Q: The target is a KOW domain-containing protein from Streptomyces, with this sequence: MSKNPGAAEPDHVPHTQEIGELRAGQRVTVTGKDTRGYSVTRTGRILAAPRKVMAQDWGKRVKRWRLHVSDEPDAMPAHSNSVATPLNATAELLPDA

The starting antibody Fv, numbered sequentially along each chain, is: VH: QVQLVQSGGGVVQPGRSLKLSCLASGYTFTDHAMNWVKQRPGRGLEWIGRINPKSGRTHYNQDFKDRFTISRDKSKNTLYLQMNSLRPEDTAVYYCARTLVTWLADWGQGTLVTVSS VL: DIQMTQSPSTLSASVGDRVTITCKASENIEDVLSWYQQKPGKAPKLLIYGASRLHTGVPSRFSGSGSGTDFTLTISSLQPDDFATYYCGQGYSNAITFGQGTKVEVK

Modelled complex:
Amino acid sequence: MSKNPGAAEPDHVPHTQEIGELRAGQRVTVTGKDTRGYSVTRTGRILAAPRKVMAQDWGKRVKRWRLHVSDEPDAMPAHSNSVATPLNATAELLPDA
Amino acid sequence: QVQLVQSGGGVVQPGRSLKLSCLASGYTFTDHAMNWVKQRPGRGLEWIGRINPKSGRTHYNQDFKDRFTISRDKSKNTLYLQMNSLRPEDTAVYYCARTLVTWLADWGQGTLVTVSS
Amino acid sequence: DIQMTQSPSTLSASVGDRVTITCKASENIEDVLSWYQQKPGKAPKLLIYGASRLHTGVPSRFSGSGSGTDFTLTISSLQPDDFATYYCGQGYSNAITFGQGTKVEVK
Repeated sequence: MSKNPGAAEPDHVPHTQEIGELRAGQRVTVTGKDTRGYSVTRTGRILAAPRKVMAQDWGKRVKRWRLHVSDEPDAMPAHSNSVATPLNATAELLPDA
Repeated sequence: QVQLVQSGGGVVQPGRSLKLSCLASGYTFTDHAMNWVKQRPGRGLEWIGRINPKSGRTHYNQDFKDRFTISRDKSKNTLYLQMNSLRPEDTAVYYCARTLVTWLADWGQGTLVTVSS
Repeated sequence: DIQMTQSPSTLSASVGDRVTITCKASENIEDVLSWYQQKPGKAPKLLIYGASRLHTGVPSRFSGSGSGTDFTLTISSLQPDDFATYYCGQGYSNAITFGQGTKVEVK
């Protein structure tokens, strides 16, 4: 069994960015909670800069980032494209396309 | 190189109808919302509405939704504006524009519509 | 609808001047604001998106700032090609709306 040394060098490592540094238009994959509190992973473009919100987490109010992420041609910020993350979360940056 | 090439303008009498066209090229037509924007002579920009070219879903400026209809033909990469019951205040240059994310990244050259008796 | 108010409506300037145009939204639009340039007889063209990001091919003398309701377009050193009308536009809500425009003209 031969090995493939170095095949997964830096150009295969996902680029990540802190949620608070994201801006409208960047294409990302991000995992967080939807408006009902269920886990969701969304892929698409950031529709507006993330903003801090107070969310419920098992009966406690916590600060989270709220994003809106979609590749739909007519998307605008809405519950259906919302994702809330912990403040220390990161997103995977994707190439423009 | 995104291109939006417009046609279909002209001089019409009040009460008549006109259909404007916008031929798109250089990108995947169904991936981006398409918009119509009105500019009266010497005035600012006024958004008419947009269409999701994948689904055909439209959203309109309330001022236009009763007389103007946006449509598209996916097989021809063409956006349309149907303008009915035209009035003198509809005299304007009409632009088509492509949405990239939430901004209007590409614009057609504009089509002049003149409504006069 | 979200109203966009630009200031000033007309601005007289000379080549080399620093030009500042402001745009105020009637409600929070986060950073979903764009700046467009239009010359007579021509279509508008995008300069800035996401409040502060330069569109491809736009000279670096253009910059944008702001978030929420208050936004600024700055031209650091006005060039002859920059005499034009500038519009802000928001894409945050269902209905895109534009400011009334700022005409930058020769002093």

A: Every structure and effect on binding here is computed, not measured, and rests on how a prediction judges the interface.

Q: Is heavy-chain Ser55 to Lys, with heavy-chain Thr99 to Ser, an upgrade over the starting design?

A: Yes, it's a predicted upgrade. Ser55 has no stable contact, whereas Lys55 reaches target Glu72 and forms a salt bridge. Position 99 gives up only a faint touch on target Pro73. Among other shifts, heavy-chain Asn52 gains a hydrogen bond to target Glu72. The new charge pair is a plausible reason for the gain, though the substitutions aren't separated. Both carry forward, and this mutant becomes the reference.

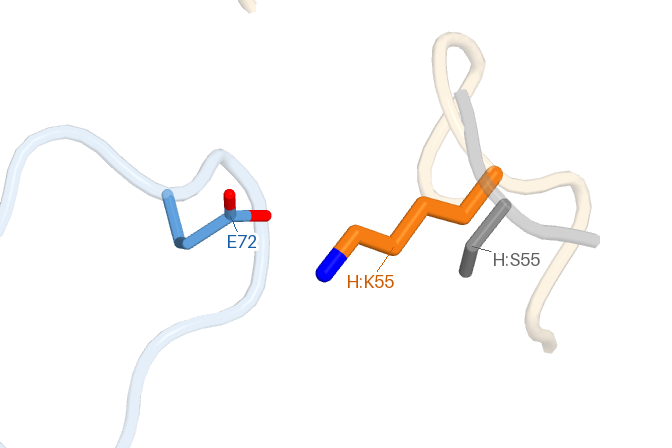
Heavy-chain Ser55 to Lys is shown beside target Glu72, with the old side chain gray, the new one orange and the target blue. Dashes in these pictures mark polar contacts in a single prediction; the description keeps to bonds found in a majority of the models.

Q: Is the mutant with heavy-chain Ala33 to Met and His59 to Tyr going to bind worse?

A: Yes, far worse in the prediction, which cannot place it reliably on the target. In the reference, Ala33 rests against target Pro73 and His59 hydrogen-bonds to target Asp74. Both replacements are larger, so either may crowd this target loop.

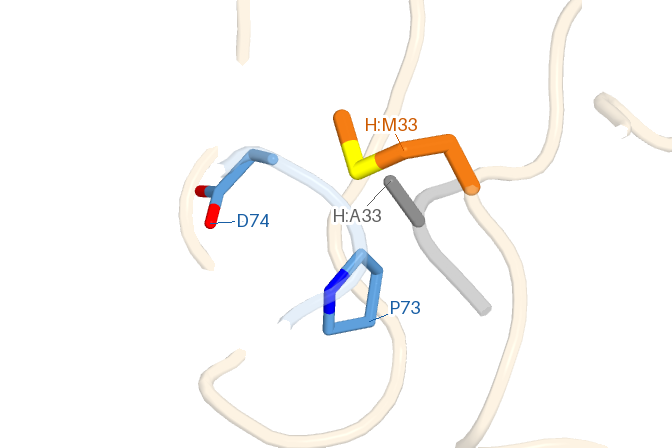
Heavy-chain Ala33 to Met is shown with target Pro73 and Asp74.

Q: Would heavy-chain Leu100 to Pro, with light-chain Ser93 to Met, leave the antibody binding any differently?

A: No, essentially no differently as modelled. Leu100 has no lasting contact, and Pro100 only grazes target Arg45. Met93 lies against target Pro77, where Ser93 merely brushes target Met76, but heavy-chain Trp103 loses its contact with target Ala24. Gains and losses may cancel, and neither substitution is kept.

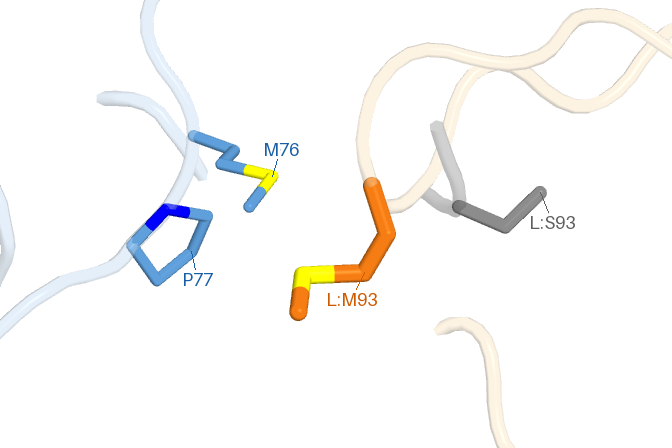
Light-chain Ser93 to Met is shown with target Met76 and Pro77.

Q: Is heavy-chain Asn52 to Tyr, with light-chain Tyr92 to Met, an upgrade?

A: No, it's a large predicted downgrade, with no trustworthy bound arrangement. Asn52 hydrogen-bonds to target Glu72 and Asp74 and fits against target Pro73, a role a bulky ring probably cannot copy. Tyr92 only skims target Ala48 and Met76, so position 52 is the likelier cause.

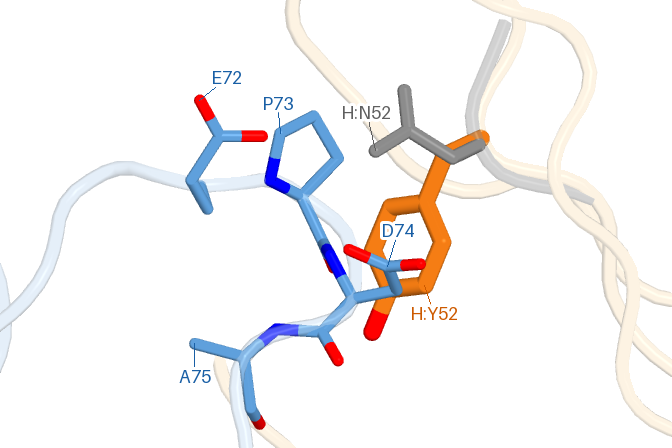
Heavy-chain Asn52 to Tyr is overlaid on the reference pose, beside target Glu72, Pro73, Asp74 and Ala75.

Q: Is a mutant with heavy-chain His32 to Tyr and light-chain Asp31 to Met going to bind worse?

A: Yes, it's expected to bind much worse, and no convincing complex emerges. His32 hardly meets target Pro73, but light-chain Asp31 hydrogen-bonds to the backbone of target Ala24 and Ala49. A carboxylate is a good partner for backbone NH groups, and methionine offers nothing comparable, which may explain the loss.

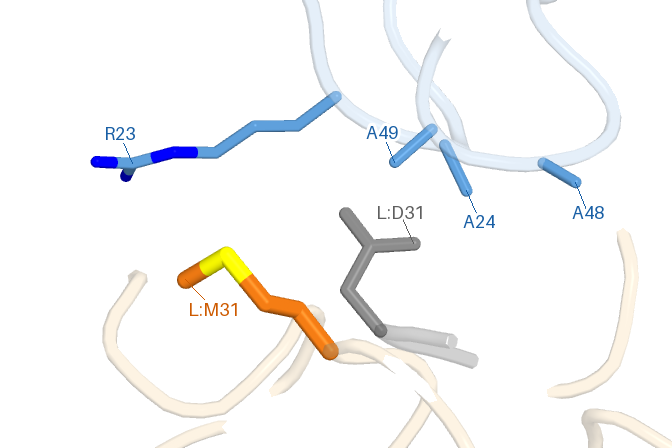
Light-chain Asp31 to Met is shown with target Arg23, Ala24, Ala48 and Ala49.

Q: Would heavy-chain Asn52 to Gln, with light-chain Gly50 to Leu, change binding?

A: Yes, predicted binding is far weaker, and the antibody's placement becomes uncertain. Glutamine keeps the amide of Asn52, but its extra carbon could misalign the hydrogen bonds to target Glu72 and Asp74. Gly50 just reaches target Ala24, so there may be no room for leucine. Either could be responsible.

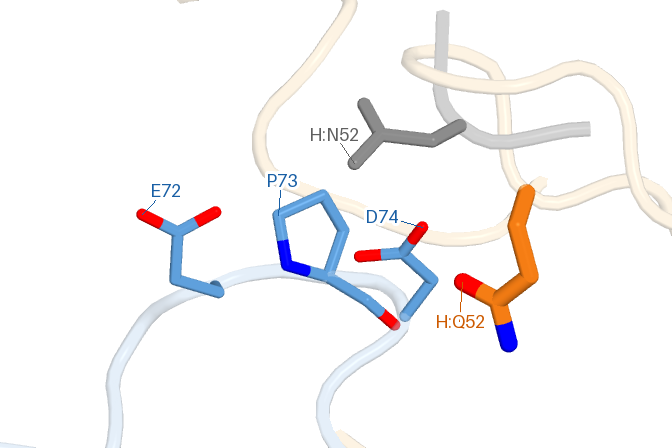
Heavy-chain Asn52 to Gln is shown with target Glu72, Pro73 and Asp74.

Q: Is heavy-chain His59 to Tyr, now with light-chain Asp31 to Tyr, an upgrade?

A: No, it's a steep computed downgrade, without a dependable pose. This replaces the hydrogen-bonding partners of both target Asp74 and the target backbone at Ala24 and Ala49. Tyrosine can hydrogen-bond too, but its hydroxyl probably sits too far out to stand in.

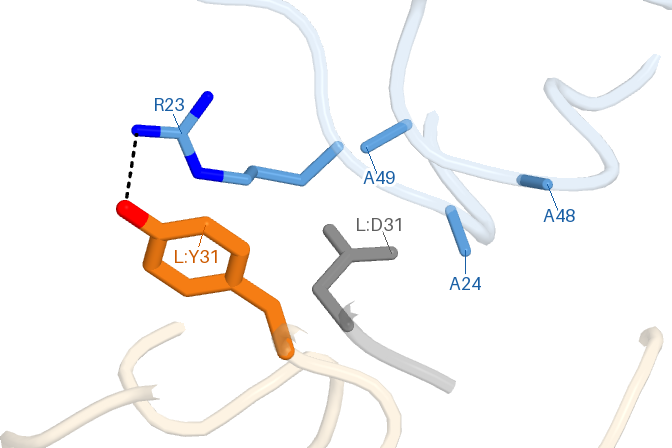
Light-chain Asp31 to Tyr is shown with target Arg23, Ala24, Ala48 and Ala49.

Q: Is the mutant with heavy-chain Arg57 to Phe and light-chain Asp31 to Leu going to bind worse?

A: Yes, far worse by prediction, with no clear binding mode. Phenylalanine cannot keep the salt bridge from Arg57 to target Asp74. Leucine resembles aspartate in shape, but its side chain cannot hydrogen-bond to the target backbone. Suspicion grows around light-chain Asp31, although it hasn't been changed alone.

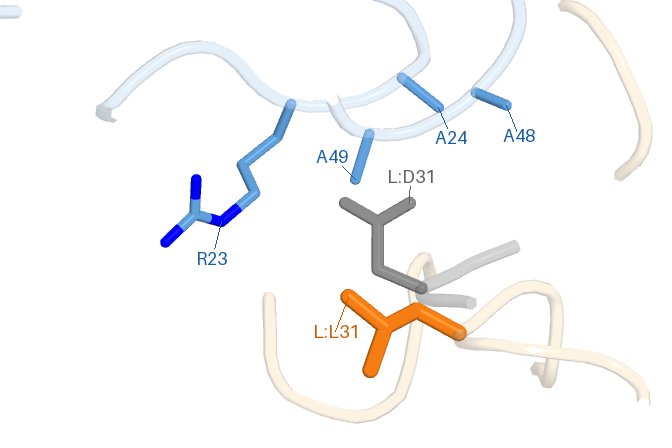
Light-chain Asp31 to Leu is shown with target Arg23, Ala24, Ala48 and Ala49.

Q: Would heavy-chain Asp31 to Phe and Ala33 to Trp leave it binding any differently?

A: Yes, much more weakly in the model, which settles on no credible complex. This Asp31 only grazes target Pro73, while Ala33 sits against it. Both mutants that enlarge Ala33 fare badly, suggesting a tight space, though each carries another substitution.

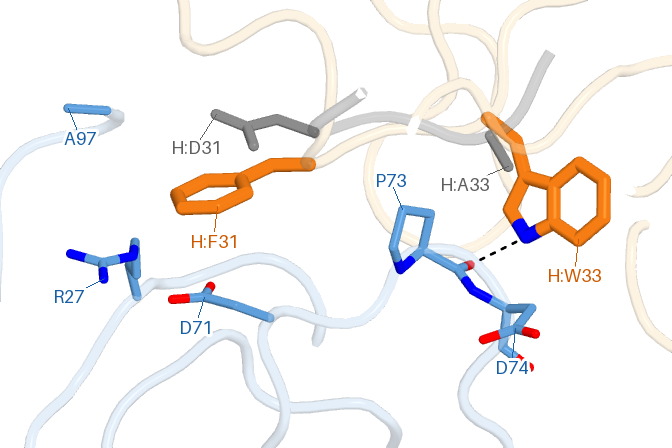
Heavy-chain Ala33 to Trp and Asp31 to Phe are shown with target residues including Asp71, Pro73 and Asp74.

Q: Is heavy-chain Thr30 to Ser, with light-chain Tyr92 to Arg, an upgrade?

A: Yes, it's a predicted upgrade. Position 30 brushes target Pro73 either way. Tyr92 only skims target Ala48 and Met76, whereas Arg92 lies against target Pro77, but it also brings a positive charge near target Arg51. These mixed contacts don't clearly explain the gain. Both substitutions enter the reference.

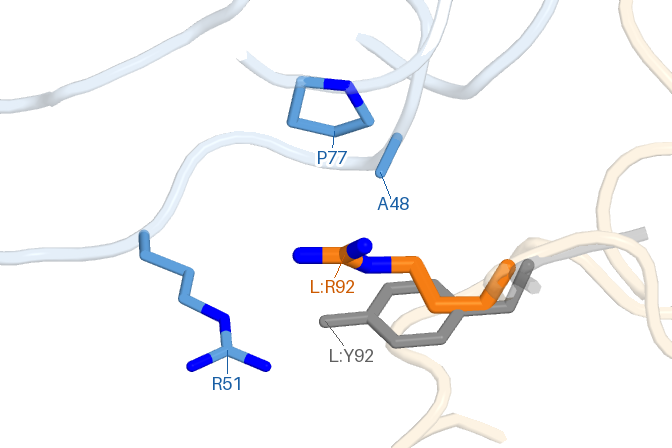
Light-chain Tyr92 to Arg is shown with target Ala48, Arg51 and Pro77.

Q: Is a mutant with heavy-chain Lys54 to Val and Val101 to Tyr going to bind worse?

A: Yes, it's predicted to bind far worse and cannot be positioned with confidence. Lys54 scarcely reaches target Pro73, but Val101 nestles against target Arg45 and Leu47. Tyrosine may be too big for a spot that suits a compact hydrophobic side chain.

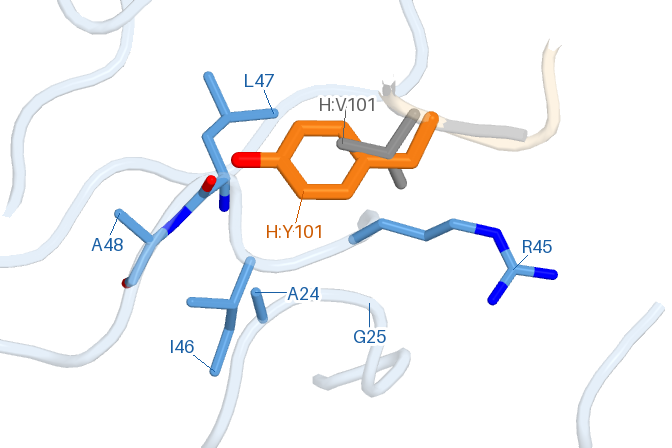
Heavy-chain Val101 to Tyr is overlaid on the reference pose, with target residues including Arg45 and Leu47.

Q: Would heavy-chain Val101 to Leu and Thr102 to Trp make any difference to binding?

A: Yes, modelled binding is weaker. Leu101 keeps valine's contacts with target Arg45 and Leu47. Position 102 trades a faint touch on target Met76 for faint ones on target Ala24 and Leu47. Losses elsewhere include the hydrogen bond from heavy-chain Asn52 to target Glu72 and the contact of heavy-chain Trp103 with target Ala24. The added bulk may be shifting the interface.

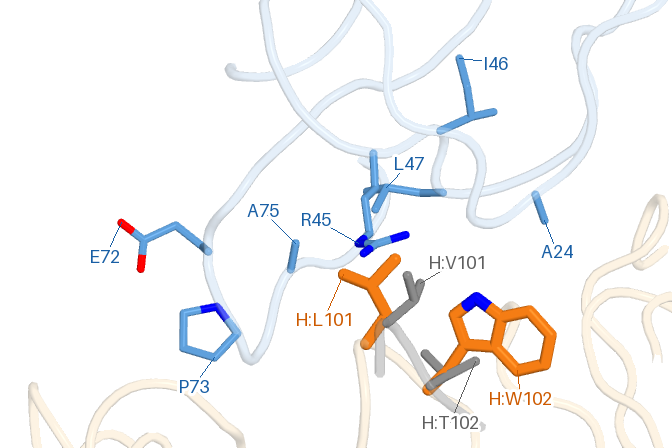
Heavy-chain Val101 to Leu and Thr102 to Trp are shown with target residues including Ala24, Arg45 and Leu47.

Q: Is heavy-chain Leu100 to His, with heavy-chain Trp103 to Arg, an upgrade?

A: No, it's a large predicted downgrade. Trp103 covers target Ala24 and Gly25, while Arg103 hardly reaches that alanine. His100 adds only a glancing touch on target Gly25, and light-chain Asp31 loses its hold on target Arg23 and Ala24. A flat ring probably suits these small target residues better than a flexible, charged chain.

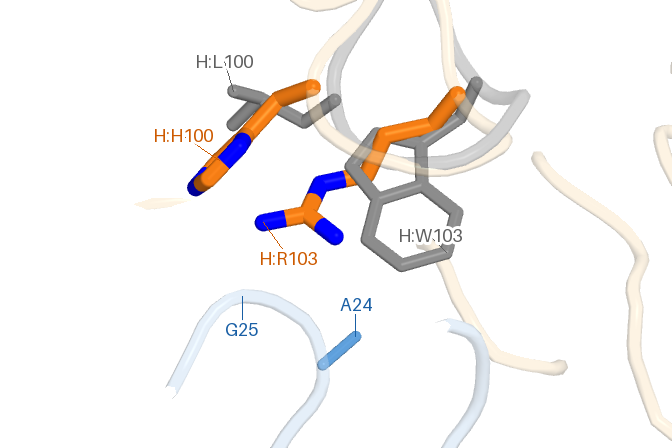
Heavy-chain Trp103 to Arg and Leu100 to His are shown with target Ala24 and Gly25, the reference overlaid on the mutant's pose.

Q: Is the mutant with light-chain Arg92 to Leu and Ser93 to Phe going to bind worse?

A: Yes, worse as computed. Leu92 loses arginine's contact with target Pro77, and Phe93 brushes target Met76 just as serine does. Light-chain Glu30 also stops resting against target Ala48 and Arg51. Removing the like-charge pairing and gaining a hydrogen bond from heavy-chain His59 to target Asp74 apparently don't compensate.

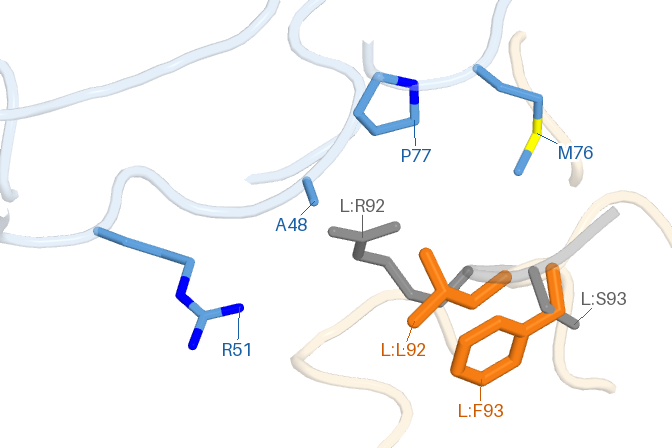
Light-chain Arg92 to Leu and Ser93 to Phe are shown with target Ala48, Arg51, Met76 and Pro77.

Q: Would light-chain Arg92 to Tyr and Ala95 to Pro leave it binding any differently?

A: Yes, more strongly in the prediction. The restored tyrosine lies against target Ala48 and Pro77, with no positive charge facing target Arg51. Heavy-chain Arg50 gains a hydrogen bond to the backbone of target Asp74 and a contact with target Met76, though a few contacts elsewhere lapse. Neither residue at 95 makes a stable target contact. Proline may stiffen the loop and help seat Tyr92, but its effect isn't isolated. This mutant becomes the reference.

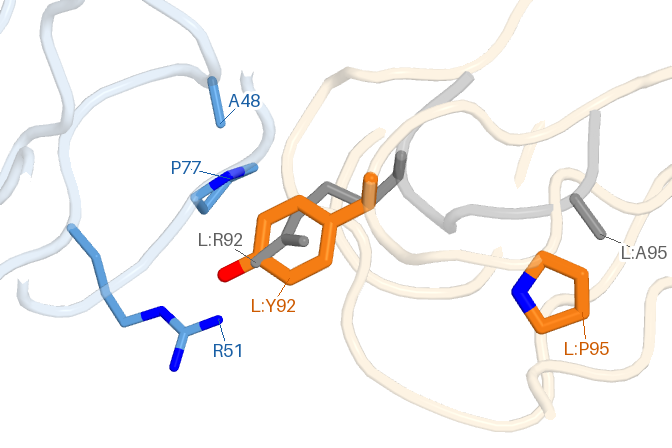
Light-chain Arg92 to Tyr and Ala95 to Pro are shown with target Ala48, Arg51 and Pro77.

Q: Is heavy-chain Arg50 to Lys, with heavy-chain Arg57 to Lys, an upgrade?

A: No, it's a predicted downgrade. Arg50 engages target Asp74 and Met76, and Arg57 forms salt bridges with target Glu72 and Asp74, whereas the lysines make only marginal contact. Charge is unchanged, so arginine's reach and broad hydrogen-bonding head probably matter at one or both positions.

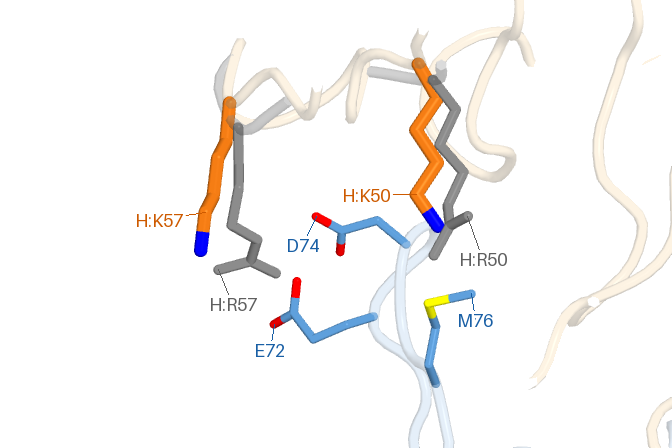
Heavy-chain Arg50 to Lys and Arg57 to Lys are shown with target Glu72, Asp74 and Met76.

Q: Is a mutant with heavy-chain Lys55 to Arg and light-chain Arg53 to Pro going to bind worse?

A: No, it's expected to bind about equally. Arg55 keeps the salt bridge to target Glu72 and adds close contact with it. Pro53 gives up the contact with target Arg23, but also removes a like-charge pairing there. Heavy-chain Val101 comes away from target Leu47. These effects may balance, and the reference stands.

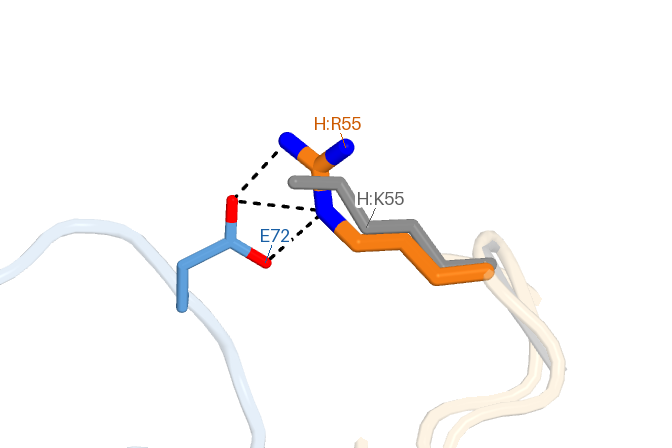
Heavy-chain Lys55 to Arg is shown with target Glu72.

Q: Which design comes out best overall?

A: The one carrying heavy-chain Thr30 to Ser, Ser55 to Lys and Thr99 to Ser, plus light-chain Ala95 to Pro. Its interface is confidently modelled, and it's predicted to bind far better than the start. Its sequence is: VH: QVQLVQSGGGVVQPGRSLKLSCLASGYTFSDHAMNWVKQRPGRGLEWIGRINPKKGRTHYNQDFKDRFTISRDKSKNTLYLQMNSLRPEDTAVYYCARSLVTWLADWGQGTLVTVSS VL: DIQMTQSPSTLSASVGDRVTITCKASENIEDVLSWYQQKPGKAPKLLIYGASRLHTGVPSRFSGSGSGTDFTLTISSLQPDDFATYYCGQGYSNPITFGQGTKVEVK

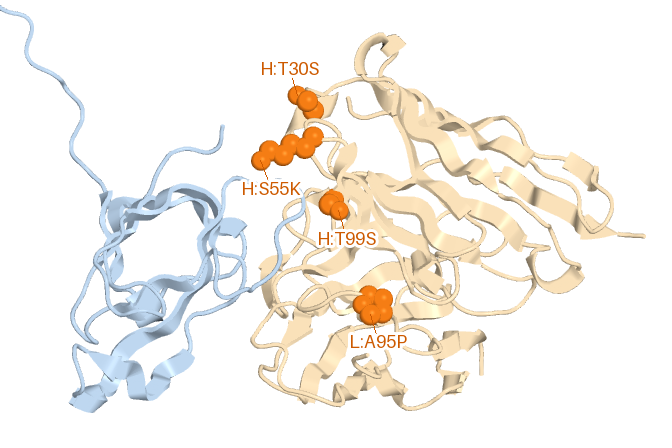
The whole final complex is shown with the target pale blue, the antibody pale orange and side chains that differ from the start as orange spheres.

Q: What does this target want from a binder?

A: The predictions favor positive charges and well-placed hydrogen bonds around target Glu72 and Asp74, supplied by heavy-chain Arg50, Asn52, Lys55, Arg57 and His59. Lysine or arginine appears acceptable at 55, while arginines at 50 and 57 beat a pair of lysines. Neighboring heavy-chain Ala33 seems best left small.

On the light chain, they favor acidic residues, with Asp31 holding the target backbone at Ala24 and Ala49, and Glu30 pairing with target Arg51. They also favor a close fit over the nonpolar patches: compact heavy-chain Val101 on target Leu47, aromatic heavy-chain Trp103 on target Ala24, and light-chain Tyr92, with Pro95 in its loop, on target Ala48 and Pro77. Heavy-chain Thr102 and light-chain Asn94 and Ile96 gather around target Met76.

Because the substitutions come in pairs, these preferences for single positions are inferences. Taken together, the predictions favor keeping the polar contacts intact and avoiding extra bulk at heavy-chain 33, 52, 59, 101 and 102, arginine at heavy-chain 103, and hydrophobic replacements for heavy-chain Arg57 or light-chain Asp31.